Designing a minibinder for a Nudix hydrolase domain

The target is a Nudix hydrolase domain-containing protein from an Acidiferrobacteraceae bacterium.

Target sequence: MPTPTKIAVVVILESPGYWLMLKRSHPPNQGLYTPVGGKIENGESPHAAAIREVQEEAGLQIEVAHYCGLLVDSSPTDYNWICFVYRASVDYFAPPDCNEGTLTWVPIESLATLPTPVTDPYLYPRVLSGQPFFLNALYSKENDLIELTEEISDTRLFPE

Starting binder sequence: MKYTKEELDEILDNNDAVAALLEGALLLAQEAGLTEEEFKKRFIKYLKKFYPELADNGEEIFERQLKEIRERYGGKIKFN

Backbone model:
């Protein structure tokens, strides 16, 4: 039987020129920046989970998030995820305290300089352009990225 | 190797990932305007890649999981 895969959403909250990013305080990805998000609960649709996680982590009630694509992470370790990626336009608000780390509005032009999970430099341009995606990431037992494929187009993005 | 109905029921009841894969791929297929047949072929391709042990049951998994997802969305899942 395969190792249990965790099912999650992330939500990229955008105000004009900025994305709300979380600098994570705990594993996985401790010290890296990610969008807000979390695991989908039993019986919950991905969209419902996206709405709930934004309320829980950012203190913001939204009604709609736009589905951008799918990220699948596979490894021989416990790092195994199916992640639904959403985007939502919101007005600026002062980020609340967050138990998962520090919320910061990051200028979009600065995203490429943030320490992020290794897949995010491939993911963020697709979110920005509005191009739907299905990213398939394979990791070694040391959690190094071995291969990244865009499954809609059958394109290997890494290694080039 | 093809699983029996009872074996498949147990596997799918203990593995949310197959349902999540189908749902994630469905949302993309709807945006691309695929027919149900085009989506089924795409899903079976993904199933073979991610869960090759289930590939021989691909059409059965597709129909069962799609039915469950349609019920969750109140029957509002449509194809071209």

All structures and binding effects here are computed rather than measured, and the predictions could be mistaken.

1. Does A20D/K45E/Y46F in the starting binder do anything to binding at all? Result: Yes, it is predicted to weaken it greatly. A20, on binder helix 2, nestles against the target's I7, I82 and F84, whereas aspartate keeps only I7. On helix 3, position 45 loses a faint contact with the target's acidic E151 and D154, and F46 keeps target F134 while adding E151. A charge in a hydrophobic patch is a plausible culprit, but the substitutions cannot be judged separately. The starting design remains the incumbent, our best so far.

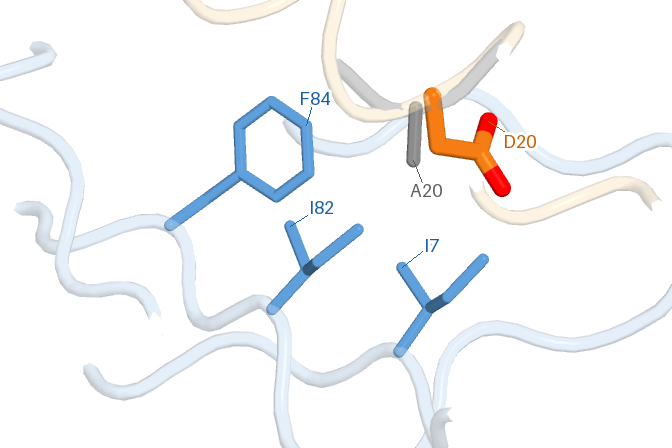
A20D beside target I7, I82 and F84, with the old side chain in gray, the new one in orange and target residues in blue. Here and below, any dashes link polar atoms that lie close in one sampled model; the text goes by what most predictions agree on, which may be fewer bonds.

2. Would I69L make the binder better? Result: Probably, yes; predicted binding improves. Position 69 lies on binder helix 4, and neither isoleucine nor leucine makes lasting contact with the target, so the contacts do not explain the gain. Perhaps leucine suits the binder's own helical fold better. I69L is carried forward in the new incumbent.

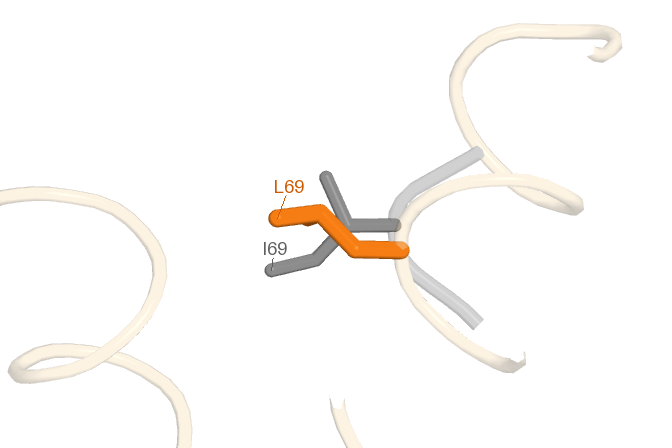
I69L, with no target residue near enough to be drawn.

3. What happens to binding if we go with D16Y/G24T/A25I? Result: It is predicted to get much weaker. In the incumbent's helix 2, the backbone of G24 hydrogen-bonds to target Y67, while D16 grazes target I7 and N42, and A25 grazes target L70. The mutant cannot be placed reliably on the target. Larger side chains may hold the helix off the surface, though we cannot single one out here.

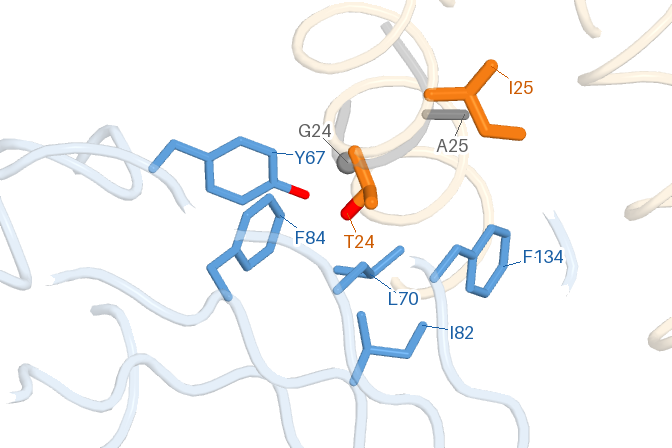
G24T and A25I laid onto the incumbent's pose, with target Y67, L70, I82, F84 and F134.

4. Does R42M change binding at all? Result: Yes, it weakens it in the prediction. R42, on binder helix 3, only brushes target I152, and methionine has no persistent contact. So small a change hardly explains the outcome. Arginine may offer a longer-range attraction to the nearby acidic target residues, or it may support the binder's fold.

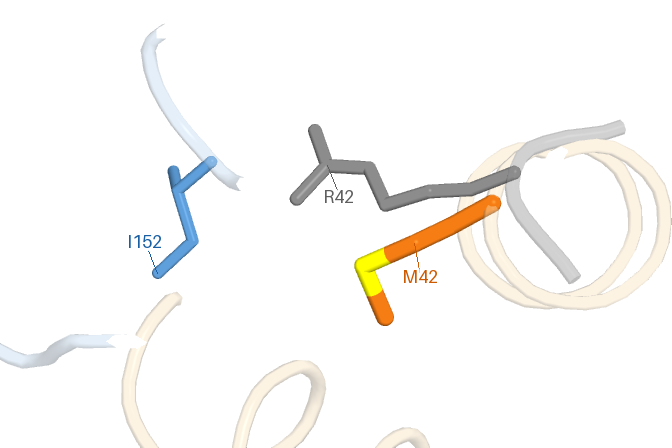
R42M next to target I152.

5. Would Y46E make the binder better? Result: Probably not; its computed binding looks worse. The ring of Y46, on binder helix 3, rests against target F134. Glutamate still reaches F134, but it also brings a negative charge close to target E151. Repulsion and the loss of the ring probably outweigh a new hydrogen bond from binder R42 to the E151 backbone.

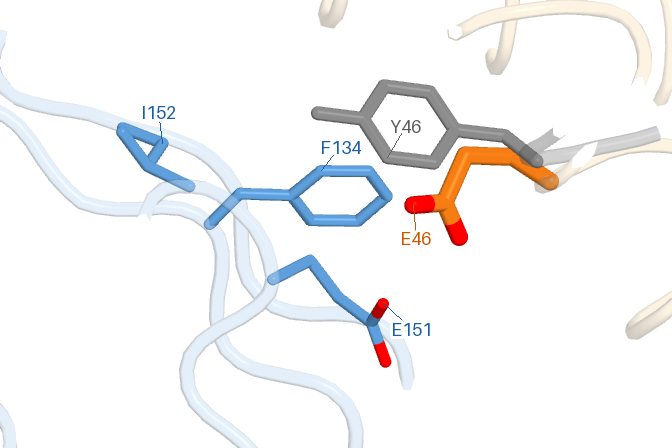
Y46E among target F134, E151 and I152.

6. What happens to binding with F50W? Result: Predicted binding falls sharply. F50, on binder helix 3, fits against the target's strand residues V72, F134 and N136. Tryptophan keeps N136 and meets target S74, but leaves V72 and F134. The larger ring seems unable to take the same hydrophobic seat, and new hydrogen bonds from binder R42 and Y46 to the target backbone do not rescue the mutant.

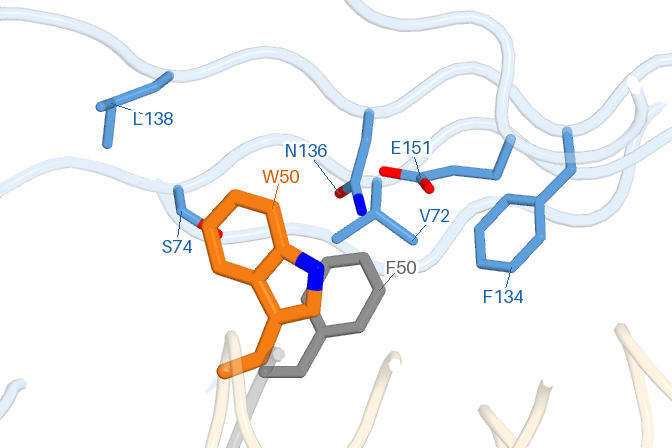
F50W with target V72, S74, F134, N136, L138 and E151.

7. Does Y46R do anything to binding? Result: Yes, it is expected to weaken it severely. Arginine lies against target F134, as tyrosine does, but forms no salt bridge with target E151, and binder K49 loses its close packing with that glutamate. Since both charges fare poorly at position 46, the likelier need is an aromatic ring against F134.

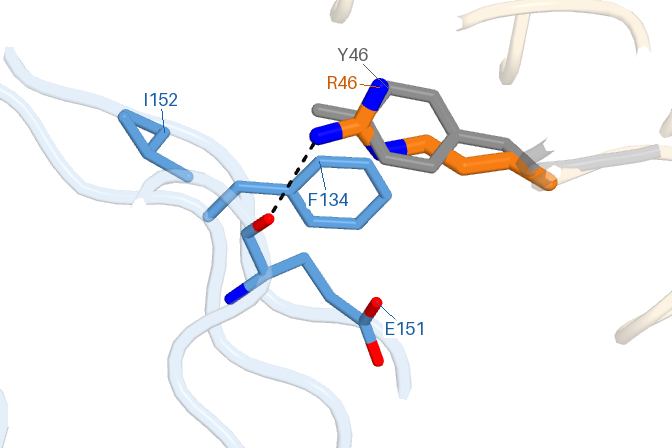
Y46R among target F134, E151 and I152.

8. Would D16W give us a better binder? Result: Probably not; it looks far worse in the prediction. D16, on binder helix 2, only skims target I7 and N42, and tryptophan makes fuller contact with I7. Further along the helix, however, binder L27 loses target F84 and binder L28 loses target I152. The bulky ring may buy its local contact by shifting the rest of the helix.

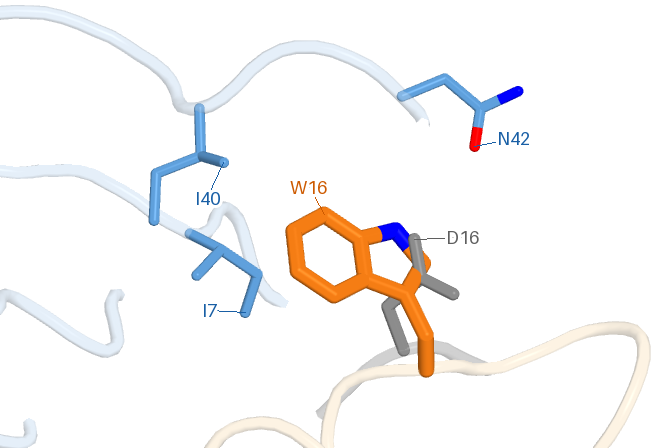
D16W near target I7, I40 and N42.

9. What happens if we go with E23Y/L28V/F50H? Result: Nothing really; predicted binding is roughly unchanged. Y23 keeps the glutamate's contacts with target P46 and F84. V28 retains target Y67, F133, F134 and I152, and adds G69 and P132. H50 gives up target V72 and F134, but hydrogen-bonds to N136 and E151 and touches L138. Other contacts shift both ways: binder A25 gains target F134, for instance, while binder A20 loses target I82. Gains and losses may cancel, so no single substitution is shown to be neutral. The incumbent stays.

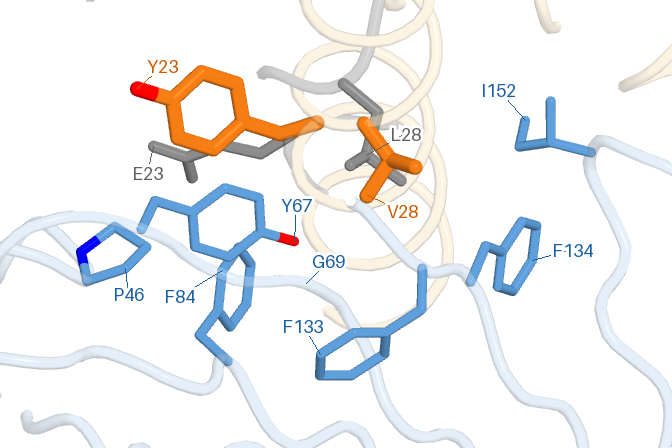
L28V and E23Y with target P46, Y67, G69, F84, F133, F134 and I152.

10. Does F50Y do anything to binding at all? Result: Yes, it greatly weakens modelled binding. Tyrosine adds only a hydroxyl, yet the ring leaves target V72 and F134 and keeps just N136. Binder L27 also loses target F84. Tryptophan and histidine vacate the same hydrophobic spot, which suggests a close fit to phenylalanine. The histidine mutant may be compensated by its hydrogen bonds or its other substitutions.

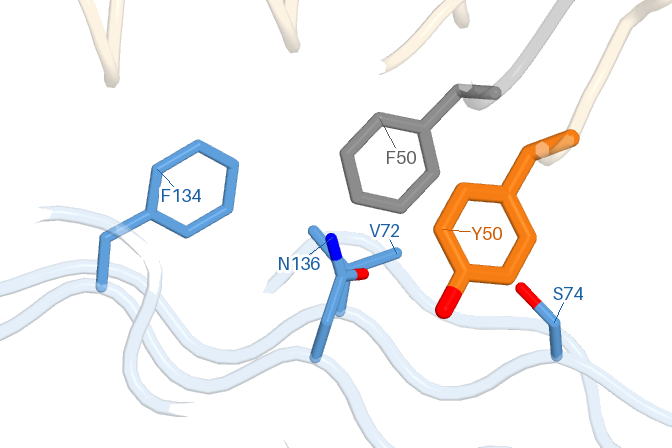
F50Y with target V72, S74, F134 and N136.

11. Would L26A/E31L/E59D make the binder better? Result: Probably, yes; it is predicted to bind more strongly. On binder helix 2, E31 hardly reaches target P132, whereas leucine settles against it, a natural pairing with proline's nonpolar ring. Positions 26 on helix 2 and 59 on helix 4 have no lasting target contact before or after. E31L is thus the most visible explanation, but it is not tested alone. All three substitutions join I69L in the new incumbent.

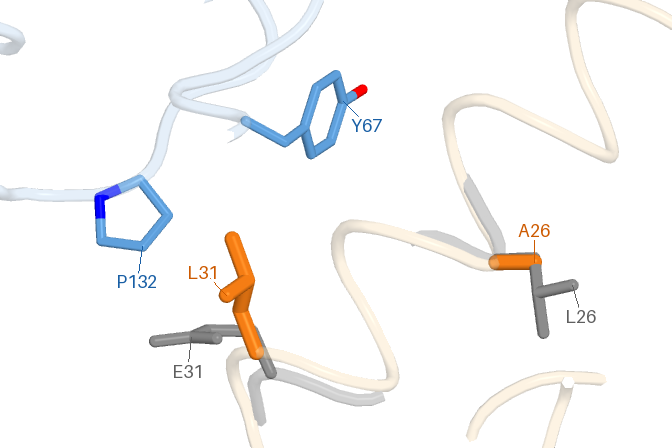
E31L and L26A with target Y67 and P132.

12. What happens to binding if we now try L31F? Result: It is predicted to get weaker. Phenylalanine sits against target P132 just as leucine does, and binder K45 even gains a salt bridge with target D154. These contacts do not account for the decline, though the rigid ring may fit less comfortably. Leucine stays.

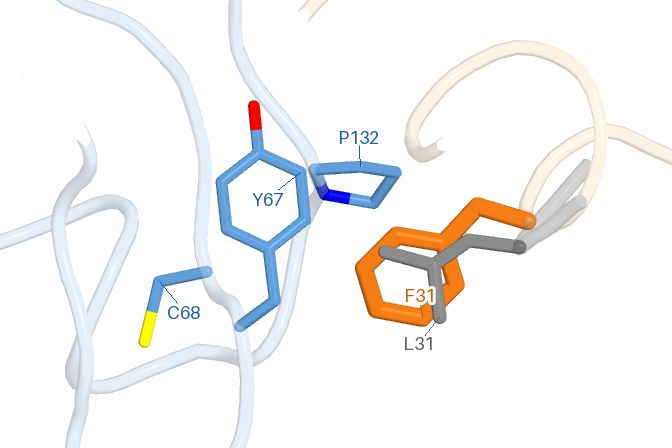
L31F beside target Y67, C68 and P132.

13. Does E23L/G24N/L27R affect binding? Result: Yes, it is predicted to weaken it drastically. In the incumbent, this stretch of helix 2 covers target P46, Y67 and F84, but the mutant has no dependable bound arrangement. Asparagine may crowd the close approach that glycine allows, and arginine puts a charge where L27 meets the aromatic Y67 and F84. The individual effects cannot be separated.

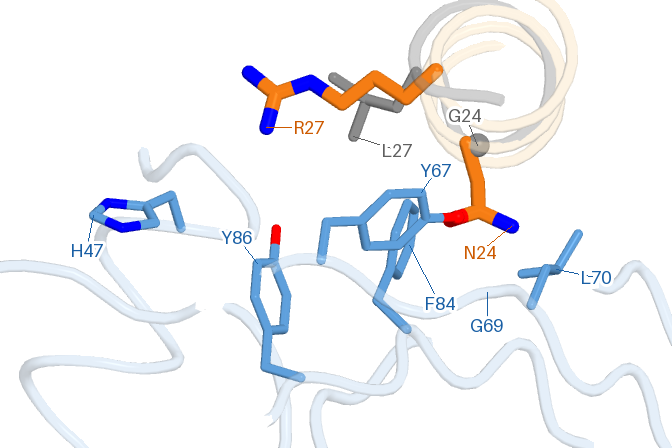
G24N and L27R with target H47, Y67, G69, L70, F84 and Y86.

14. Would A17R/L27E/K49L improve the binder? Result: Probably not; modelled binding looks much worse. R17 keeps alanine's contact with target T5, hydrogen-bonds to its backbone and reaches target I7. But E27 holds only target Y67, losing F84, and L49 cannot make lysine's salt bridge to target E151. Binder K45 picks up a bridge to E151, and binder R42 hydrogen-bonds to the target backbone. These polar gains apparently do not repay what is lost.

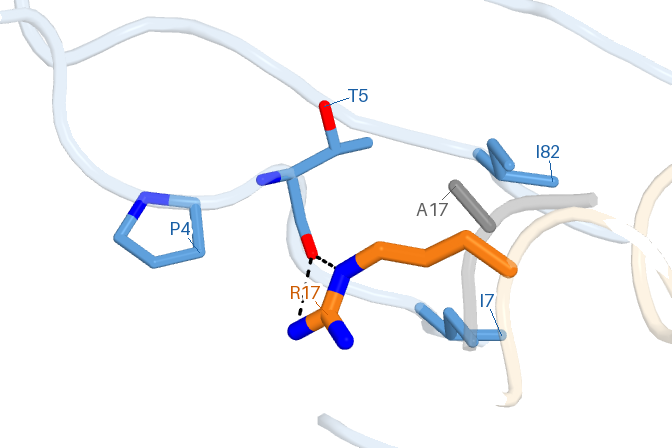
A17R near target P4, T5, I7 and I82.

15. What happens to binding with L21E/E23Q/L28Q? Result: It is computed to become far weaker. In the incumbent, L21 leans on target F134, E23 on target P46 and F84, and L28 on target Y67, F133, F134 and I152. No trustworthy placement emerges for the mutant. Making both leucines polar probably strips helix 2 of much of its hydrophobic grip, although E23Q may contribute too.

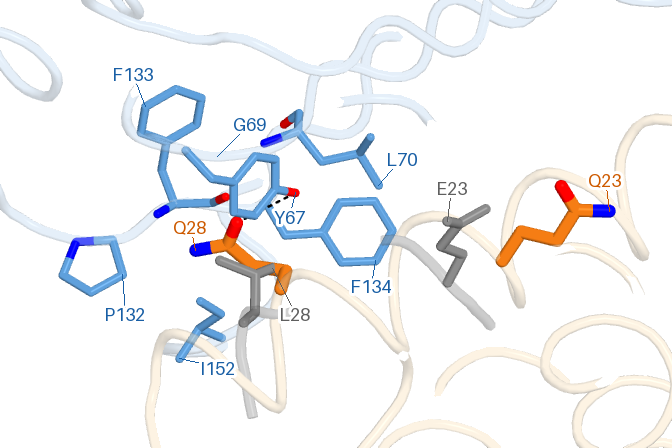
L28Q and E23Q with target Y67, G69, L70, P132, F133, F134 and I152.

16. Does R42I do anything to binding? Result: Yes, it weakens predicted binding a great deal. Position 42 trades a glancing contact with target I152 for one with target F134. Meanwhile binder L21 and F50 both lose F134, although binder K45 gains salt bridges to target E151 and D154. The branched side chain may disturb how the helices meet F134. With methionine also unfavorable, arginine seems to matter more than its direct contact suggests.

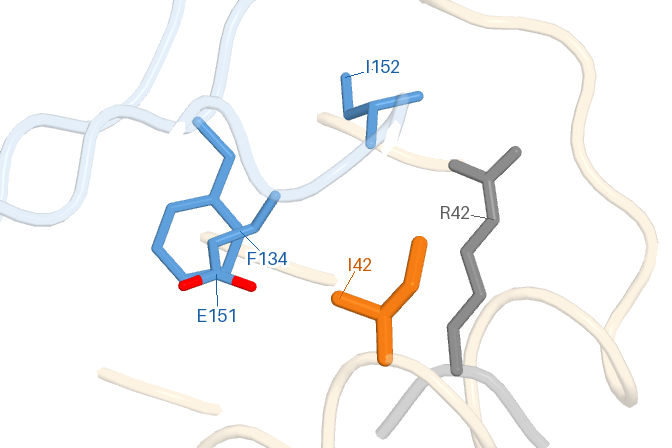
R42I among target F134, E151 and I152.

17. Would G24K make the binder better? Result: Probably not; the prediction is far worse. Glycine brings the backbone of helix 2 close enough to hydrogen-bond with target Y67, and with lysine there is no convincing bound structure. This time position 24 changes alone. The mutants carrying threonine or asparagine here behave the same way, which suggests there is little room for a side chain.

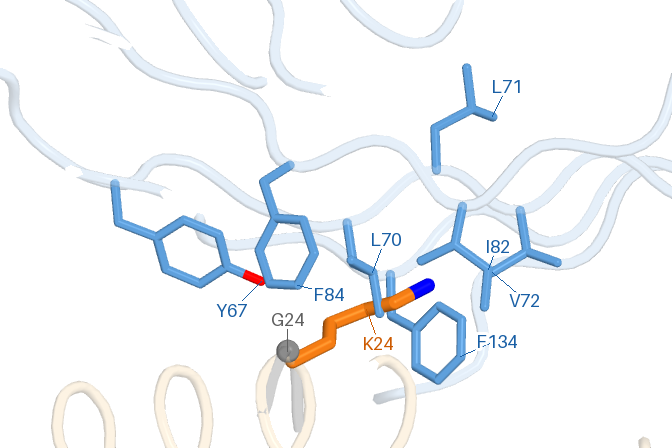
G24K laid onto the incumbent's pose, with target Y67, L70, L71, V72, I82, F84 and F134.

18. What happens if we go with A17T/K45H/Y46R? Result: Binding is expected to get weaker. T17 keeps the contact with target T5, and H45 loses lysine's light touch on target E151. R46 swaps tyrosine's packing against target F134 and E151 for a hydrogen bond to the E151 backbone. Binder A20 also loses target F84, and binder F50 loses target V72. This fits a preference for a ring at position 46, without isolating it. The incumbent stays.

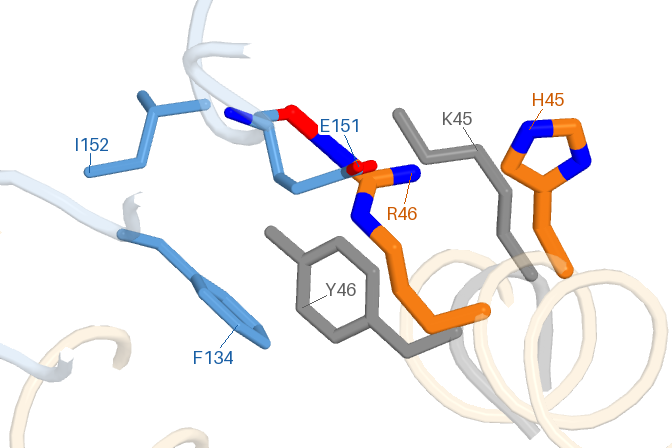
Y46R and K45H with target F134, E151 and I152.

The best design overall is L26A/E31L/E59D/I69L. It is predicted to bind better than the starting design, and its interface is modelled with confidence.

Final binder sequence: MKYTKEELDEILDNNDAVAALLEGAALLAQLAGLTEEEFKKRFIKYLKKFYPELADNGDEIFERQLKELRERYGGKIKFN

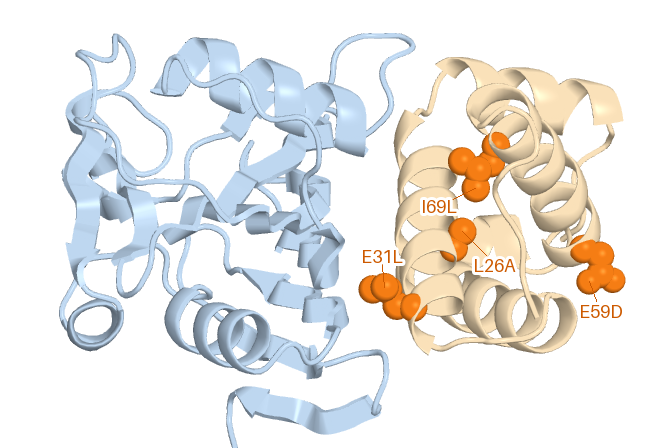
The whole final complex, with the target in pale blue, the binder in pale orange and the side chains that differ from the start as orange spheres.

So what does this target want from a binder? The predictions favor a closely fitting, largely hydrophobic helix 2 laid across the target's strands. Its closest approach calls for small residues: glycine at 24, with its backbone bonded to target Y67, and probably alanine at 20, against target I7, I82 and F84. Binder L21, L27 and L28 cover the aromatic surface formed by target Y67, F84, F133 and F134, while binder A17 and E23 reach the target loops at T5 and P46. Support for these positions, apart from 24, comes from contacts and combined substitutions. At binder position 31, leucine is favored over phenylalanine against target P132.

On helix 3, the predictions favor an aromatic residue at 46 against target F134, phenylalanine at 50 against target V72, F134 and N136, arginine at 42, and probably lysine at 49 to pair with target E151. Positions away from the interface can help too, as I69L suggests. The predictions disfavor tryptophan at 16, bulk at 24, either charge at 46, and tyrosine or tryptophan at 50. They also disfavor combinations that make the hydrophobic face of helix 2 polar, even when new hydrogen bonds or salt bridges appear elsewhere.